Shaping a nanobody against a Rap1a immunity protein domain

The surface this nanobody covers is a methionine-rich stretch of helices and neighbouring loops, with several lysines alongside, on a Rap1a immunity protein domain-containing protein from Sphingomonadaceae. All structures and binding outcomes here come from computation, with no experiment behind them.

Target sequence: MKVRYIVTIAVFCSASAASASMNAQLFYAKAVALEKKGMGAMLSKDLKPVMNEMKASGAAVKAENEAAKKLGSPLYCPPAKSGSMNSKQLLALFGAIPESRRKTINVQTAWKEILVKKFPC

Starting nanobody: EVQLAESGGGLVEPGGSLRLSCAASGRSISGSNLGWGRQAPGKQRELVATINVYGSTAYVDSVKGRFTISRDNAKNTVYLQMNSLKPEDTAVYYCNAIYFDDDYVLRESWGQGTQVTVSS

Predicted complex (target, then binder):
Amino acid sequence: MKVRYIVTIAVFCSASAASASMNAQLFYAKAVALEKKGMGAMLSKDLKPVMNEMKASGAAVKAENEAAKKLGSPLYCPPAKSGSMNSKQLLALFGAIPESRRKTINVQTAWKEILVKKFPC
Amino acid sequence: EVQLAESGGGLVEPGGSLRLSCAASGRSISGSNLGWGRQAPGKQRELVATINVYGSTAYVDSVKGRFTISRDNAKNTVYLQMNSLKPEDTAVYYCNAIYFDDDYVLRESWGQGTQVTVSS
Repeated sequence: MKVRYIVTIAVFCSASAASASMNAQLFYAKAVALEKKGMGAMLSKDLKPVMNEMKASGAAVKAENEAAKKLGSPLYCPPAKSGSMNSKQLLALFGAIPESRRKTINVQTAWKEILVKKFPC
Repeated sequence: EVQLAESGGGLVEPGGSLRLSCAASGRSISGSNLGWGRQAPGKQRELVATINVYGSTAYVDSVKGRFTISRDNAKNTVYLQMNSLKPEDTAVYYCNAIYFDDDYVLRESWGQGTQVTVSS
């Protein structure tokens, strides 16, 4: 009679702590200030945090929509190929959210609301 | 994603010139903000020149008037003309592209780098 030790796969106890997304009004104010600096934006300490926030929030919103698509109810339905987007267009989209709303939500929530409104299914 | 490949680096004497090229593939650069960064030994990478989708440029003060960034969207290529080179310009030079992908996610790509050495 062979006795095998069954190695229990260690359950991951680490929940990925969701990185706190930046407040949308703080992000908007920093992004507006960077655009006003023009050539000086390359020297600003805010450039990397603002860029990193937009990258992270964009990825998180994409992941939310992919999960929703698997359940048959996508949150937003963009065209098959994106058009170009520049910093003025990005800021106009954030600026269209009322300031009182931007103060109460993070960038991830703001970006999701923007894409839902821009690309209805 | 966009892939970036730099070329044109080398050894030059102070006061000399080099022209760096960055060939992009996988995606058209016409919708991208482009740039050149550099990393000297023991230092952090720094952006030195940028060019936006409309062709507007920006430079750090240390290279202004000596370096010129340009783009050729038809050839999917970005350039850095470097004149009046100084020993302080010795670094690995990296091409950079910033763009929104088809899922509206902001992406940033860097090339593998090309060495520029300015030495007597």

Numbering is sequential along each chain, with no antibody scheme. Each variant is built on the incumbent, the best design so far, and compared with it. The residues being changed are always the nanobody's, and the partners named for them are the target's.

The first variant combines Y54D in CDR2 with D101R in CDR3. Y54 hydrogen bonds to N86, and the D101 backbone to S82. The variant is predicted to bind less avidly than the incumbent. Neither new residue holds a steady contact, and the nanobody's D102 loses its hydrogen bonds to S82. A positive charge may be unwelcome near the target's lysines, though either change could be responsible.

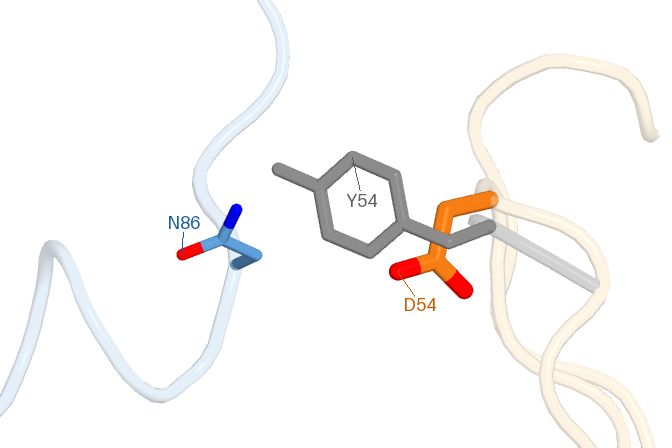
Y54D near the target's N86, with the old side chain gray, the new one orange and target residues blue. These views use one predicted model apiece and draw its polar contacts as dashes; the text counts only contacts that most of the models share.

D101N alone takes the charge off that same aspartate while keeping its shape. In its presence, predicted binding appears diminished. N101 only grazes S82. Since the original bond came from the backbone, the side chain may matter indirectly, through the loop's shape or overall charge.

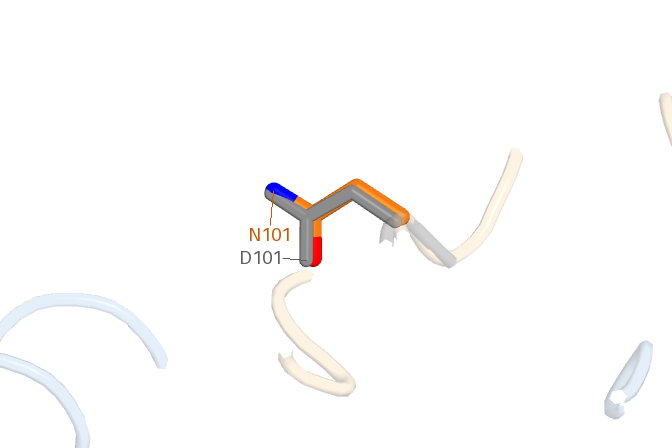
D101N, with no target residue close enough to draw.

Next come Y104G and V105I in CDR3. Y104 nestles among P78, S82, M85, L115 and F119 and makes a backbone hydrogen bond to W111, while V105 rests on G58, A59 and K62. The prediction classes the pair as strongly affinity-reducing. No reliable bound arrangement emerges. Glycine would empty a largely hydrophobic pocket and loosen the loop, although the larger isoleucine may contribute.

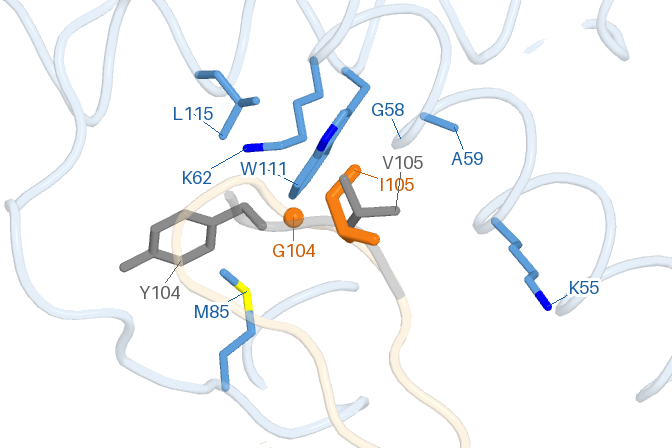
Y104G and V105I with the target's G58, A59, K62, M85, W111 and L115.

V105A trims the valine that faces G58, A59 and K62. This variant is predicted to bind more avidly, and it becomes the incumbent. Alanine still touches G58 and K62. The nanobody's D101 gains a salt bridge to K62, and its D103 gains one to K69 plus a backbone hydrogen bond to Y76, while framework V60 leaves M42. A smaller side chain probably lets the acidic loop settle closer to the lysine-bearing helix.

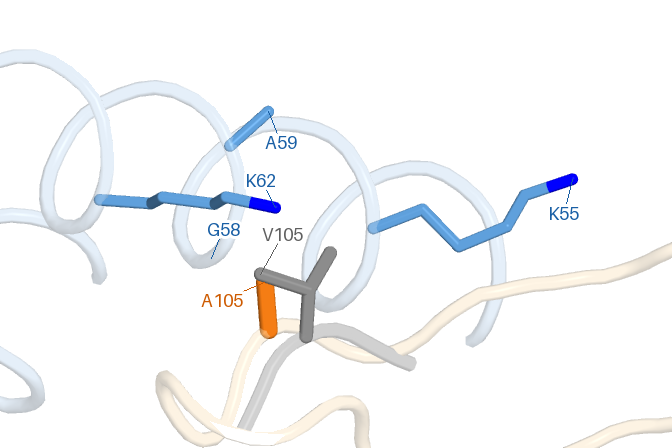
V105A with the target's K55, G58, A59 and K62.

D101Y puts an aromatic ring in place of the aspartate now paired with K62. With it, modelled binding appears sharply diminished. The complex can no longer be placed with confidence, plausibly because tyrosine removes the salt bridge and adds bulk.

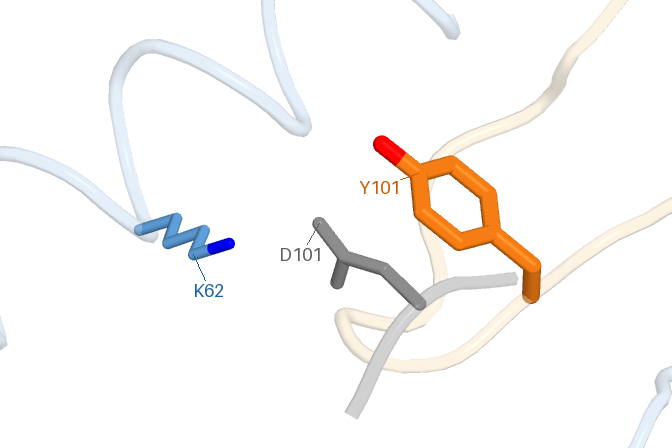
D101Y beside the target's K62.

I98V and Y104F each shave a little from CDR3. I98 touches M51, and Y104, in its pocket, now also hydrogen bonds to the G83 backbone. The pair comes out as affinity-reducing in the prediction. V98 still reaches M51 and F104 keeps the pocket contacts, but the G83 bond is gone. That points to the missing hydroxyl without isolating it.

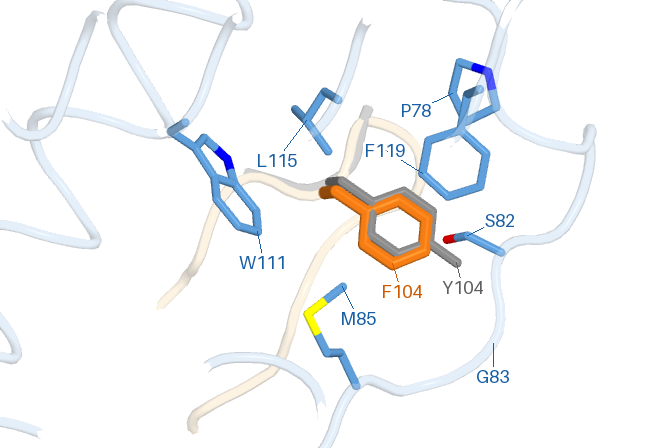
Y104F with the target's P78, S82, G83, M85, W111, L115 and F119.

Y104F is then paired with L106I, at a leucine lying against M51, M54 and K55. This variant is expected to bind far less avidly. It has no dependable docked structure. Because F104 stayed in its pocket in the previous variant, I suspect isoleucine, which branches close to the backbone, fits this helix face poorly, at least without the tyrosine hydroxyl.

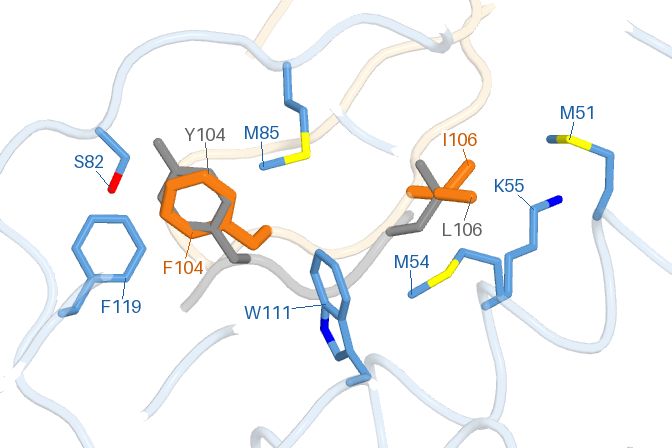
Y104F and L106I with the target's M51, M54, K55, M85, W111 and F119.

A105Q lengthens the small residue against G58 and K62. In its presence, predicted binding appears greatly diminished. Glutamine hydrogen bonds to the backbone of G58 and A59, but the nanobody shifts. Its F100 trades W111 for L90, D101 loses the K62 salt bridge, and D102 loses a hydrogen bond to S82. The new bonds apparently cannot pay for displacing the loop.

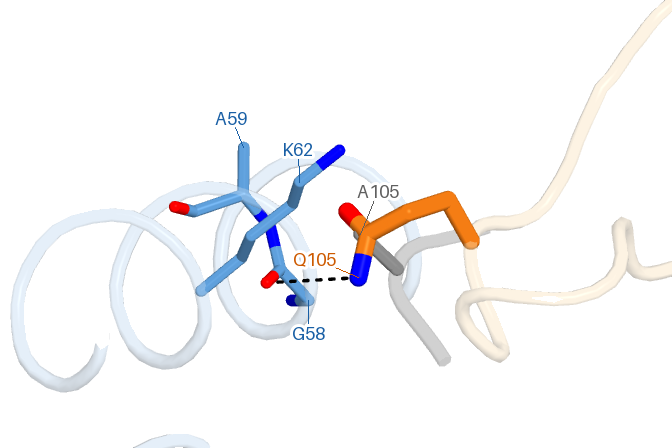
A105Q with the target's G58, A59 and K62.

S56D alters a CDR2 serine with no steady partner, and F100W enlarges a CDR3 ring that touches M85 and W111. The computed verdict is affinity-enhancing, so both are carried forward. W100 spreads across M54, G83, S84, M85, L90 and W111 and hydrogen bonds to the M85 backbone, while D56 meets M39. The nanobody's Y104 now rests on G83 without hydrogen bonding to it, and D102 loses its bond to S82. The larger ring and its NH donor offer a plausible explanation, but D56 may share the credit.

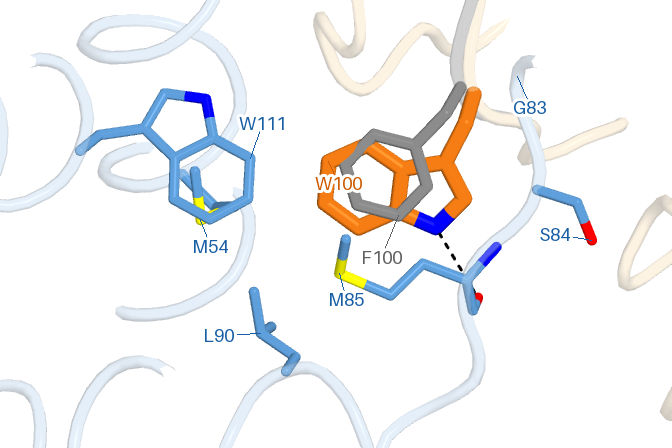
F100W with the target's M54, G83, S84, M85, L90 and W111.

Y104E and E108Q follow. Y104 fills its pocket, now with a hydrogen bond to the S82 backbone, and E108 forms a salt bridge with K55. The variant is predicted to bind much less avidly. No trustworthy pose is found. Burying a carboxylate among hydrophobic residues should be costly, and glutamine gives up an ion pair as well.

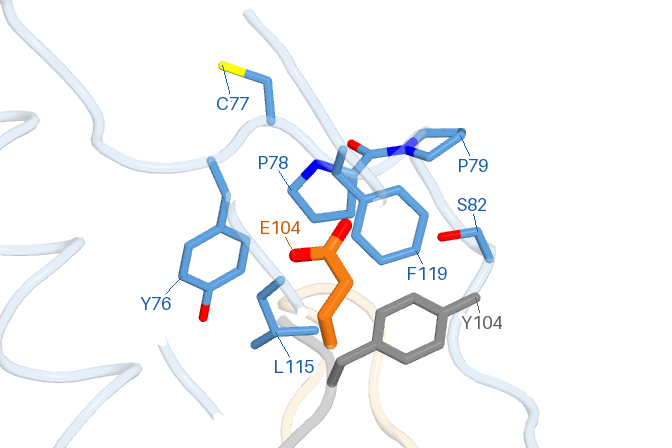
Y104E laid onto the earlier design's pose, with the target's Y76, P78, S82, L115 and F119.

W100Q replaces the tryptophan spanning M54, M85, L90 and W111. With this change alone, modelled binding appears severely diminished. The bound position becomes uncertain. Glutamine can donate a hydrogen bond too, so the broad nonpolar ring is probably what this site needs.

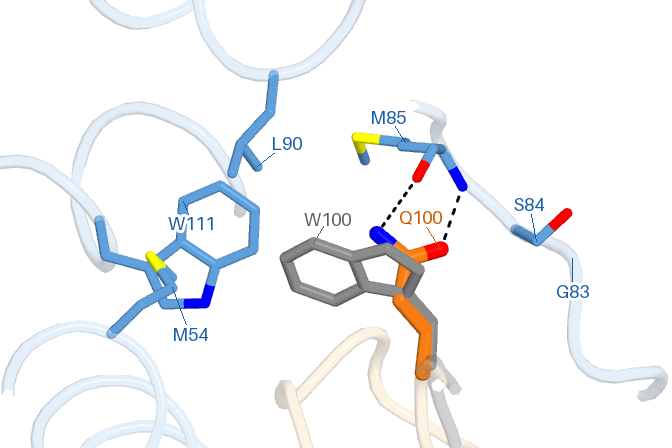
W100Q with the target's M54, G83, S84, M85, L90 and W111.

Y54H swaps the tyrosine that hydrogen bonds to N86 for a smaller ring. It is predicted to be affinity-neutral, and the incumbent stays. Histidine has no lasting contact, which suggests the N86 bond is worth little.

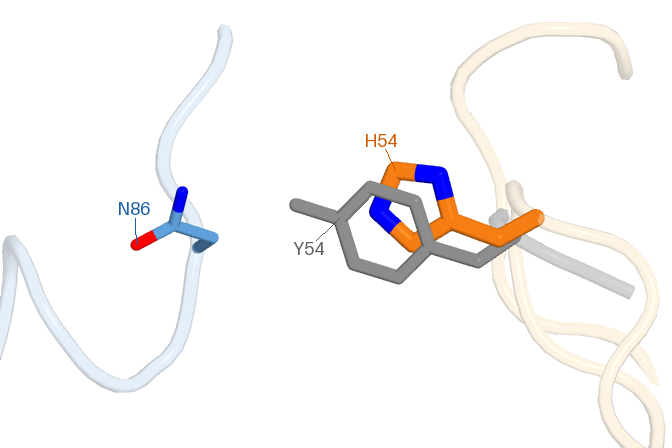
Y54H near the target's N86.

D101S and D103Y change two CDR3 aspartates. D101 pairs with K62, and D103 pairs with K62 and K69 while lying near the like-charged E66. This variant is expected to bind far less avidly. It yields no convincing complex. Any relief from E66 seems to be outweighed by the lost salt bridges or the added bulk.

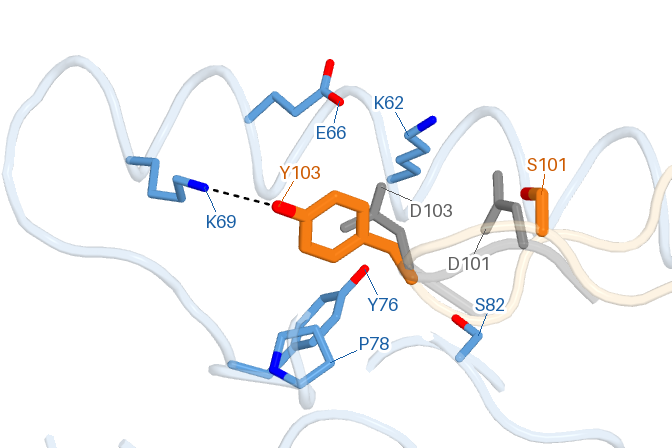
D103Y and D101S with the target's K62, E66, K69, Y76, P78 and S82.

T50I in CDR2 arrives with I98V. T50 touches M42, and I98 touches M51. In their presence, predicted binding appears enhanced, and both join the incumbent. I50 reaches M39 as well as M42, while V98 keeps M51. A fully nonpolar side chain should suit those methionines better than threonine, though neither change is tested alone.

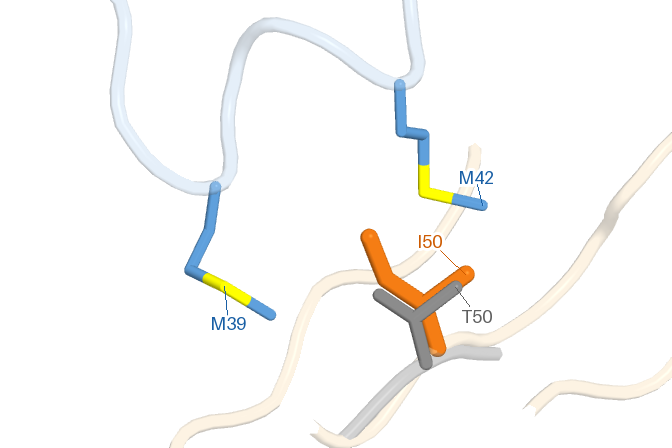
T50I with the target's M39 and M42.

Y54M and R107K come next. Y54 by now just brushes N86, and R107 in CDR3 sits near the similarly charged K62. The prediction calls the pair affinity-neutral, so it is not kept. M54 of the nanobody finds no steady partner, and K107 leaves the same charge beside K62, so little changes at the interface.

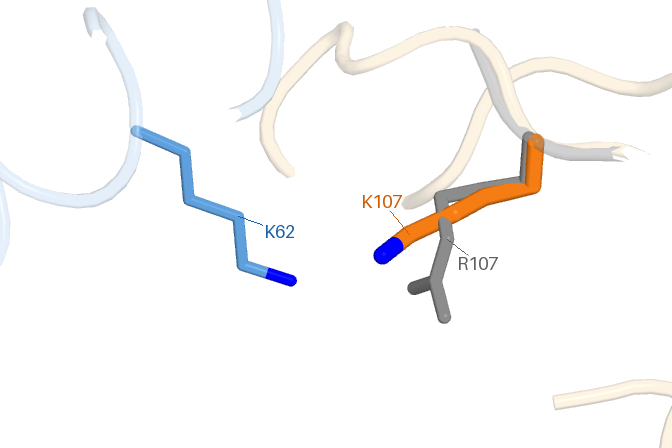
R107K near the target's K62.

V98Y and L106K alter the residues covering M51, with L106 also touching M54 and K55. The variant is predicted to bind much less avidly. Its placement on the target is unresolved. Tyrosine may crowd M51, while lysine would bring charge onto methionines and next to K55.

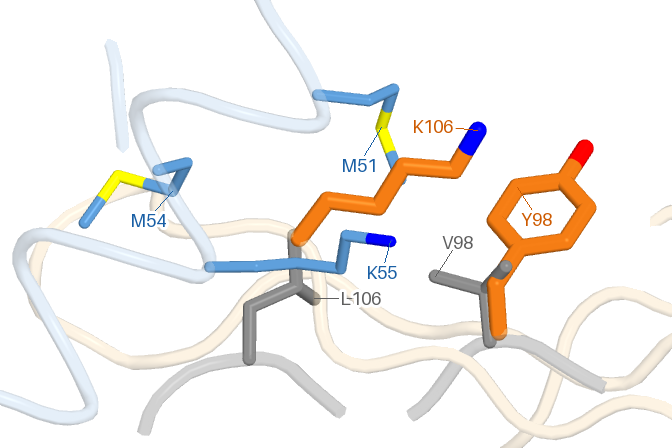
L106K and V98Y laid onto the earlier design's pose, with the target's M51, M54 and K55.

W100F and Y104F change the two large rings flanking M85, which hydrogen bond to the backbones of M85 and S82 respectively. With both, modelled binding appears diminished. Those bonds disappear, F100 retains only M85 and W111, F104 loses G83, and the nanobody's D56 leaves M39. Phenylalanine seems able to hold the pose, but with less coverage and no polar group for the target's loop.

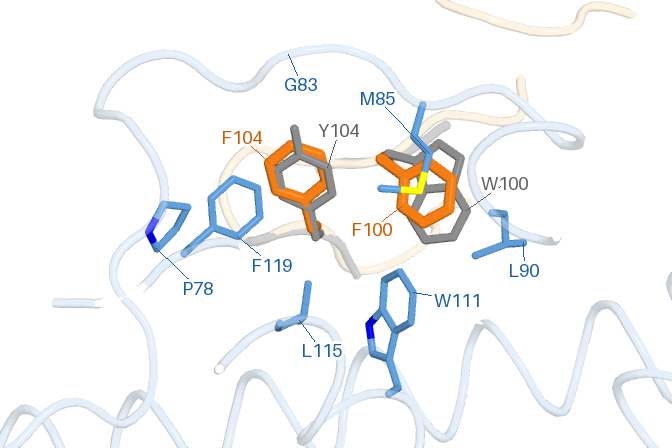
Y104F and W100F with the target's P78, G83, M85, L90, W111, L115 and F119.

A58T enlarges a CDR2 alanine touching M39, and E108L replaces the glutamate paired with K55. The pair is predicted to be strongly affinity-reducing. No well-defined complex remains. Threonine could crowd M39 and leucine cannot form the salt bridge, but their effects are not separated.

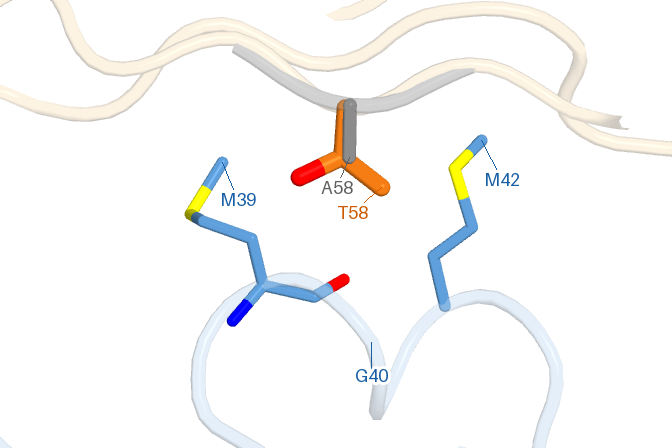
A58T laid onto the earlier design's pose, with the target's M39, G40 and M42.

The best design overall carries T50I, S56D, I98V, F100W and V105A. It has a confidently modelled interface and is predicted to bind far better than the start.

Final nanobody: EVQLAESGGGLVEPGGSLRLSCAASGRSISGSNLGWGRQAPGKQRELVAIINVYGDTAYVDSVKGRFTISRDNAKNTVYLQMNSLKPEDTAVYYCNAVYWDDDYALRESWGQGTQVTVSS

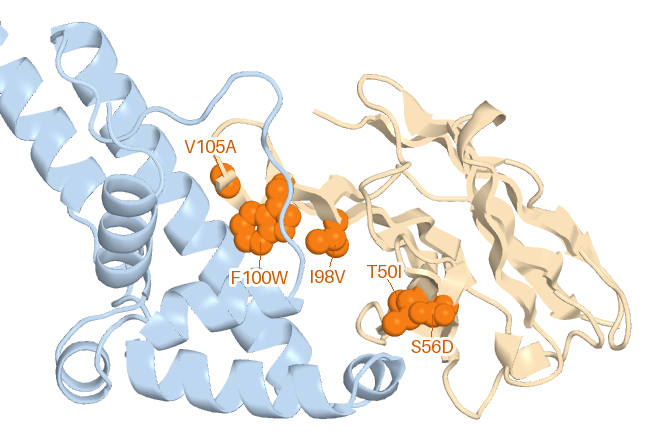
The final complex, with the target pale blue, the nanobody pale orange and side chains that differ from the start as orange spheres.

For this target, the predictions favor a CDR3 anchored by large aromatics that can also hydrogen bond: tryptophan at 100 over M54, M85, L90 and W111, and tyrosine at 104 among P78, M85, L115 and F119. They favor a small residue at 105 against G58, and acids at 101, 103 and 108 facing K62, K69 and K55, although 103 and 108 are only changed in pairs. The methionines appear best served by compact nonpolar side chains, with isoleucine at 50, alanine at 58, valine or isoleucine at 98 and leucine at 106. Position 54 looks tolerant. The predictions argue against bulk at 105, removing the acids, stripping the rings or their polar groups, and putting charge into the hydrophobic sites at 104 and 106.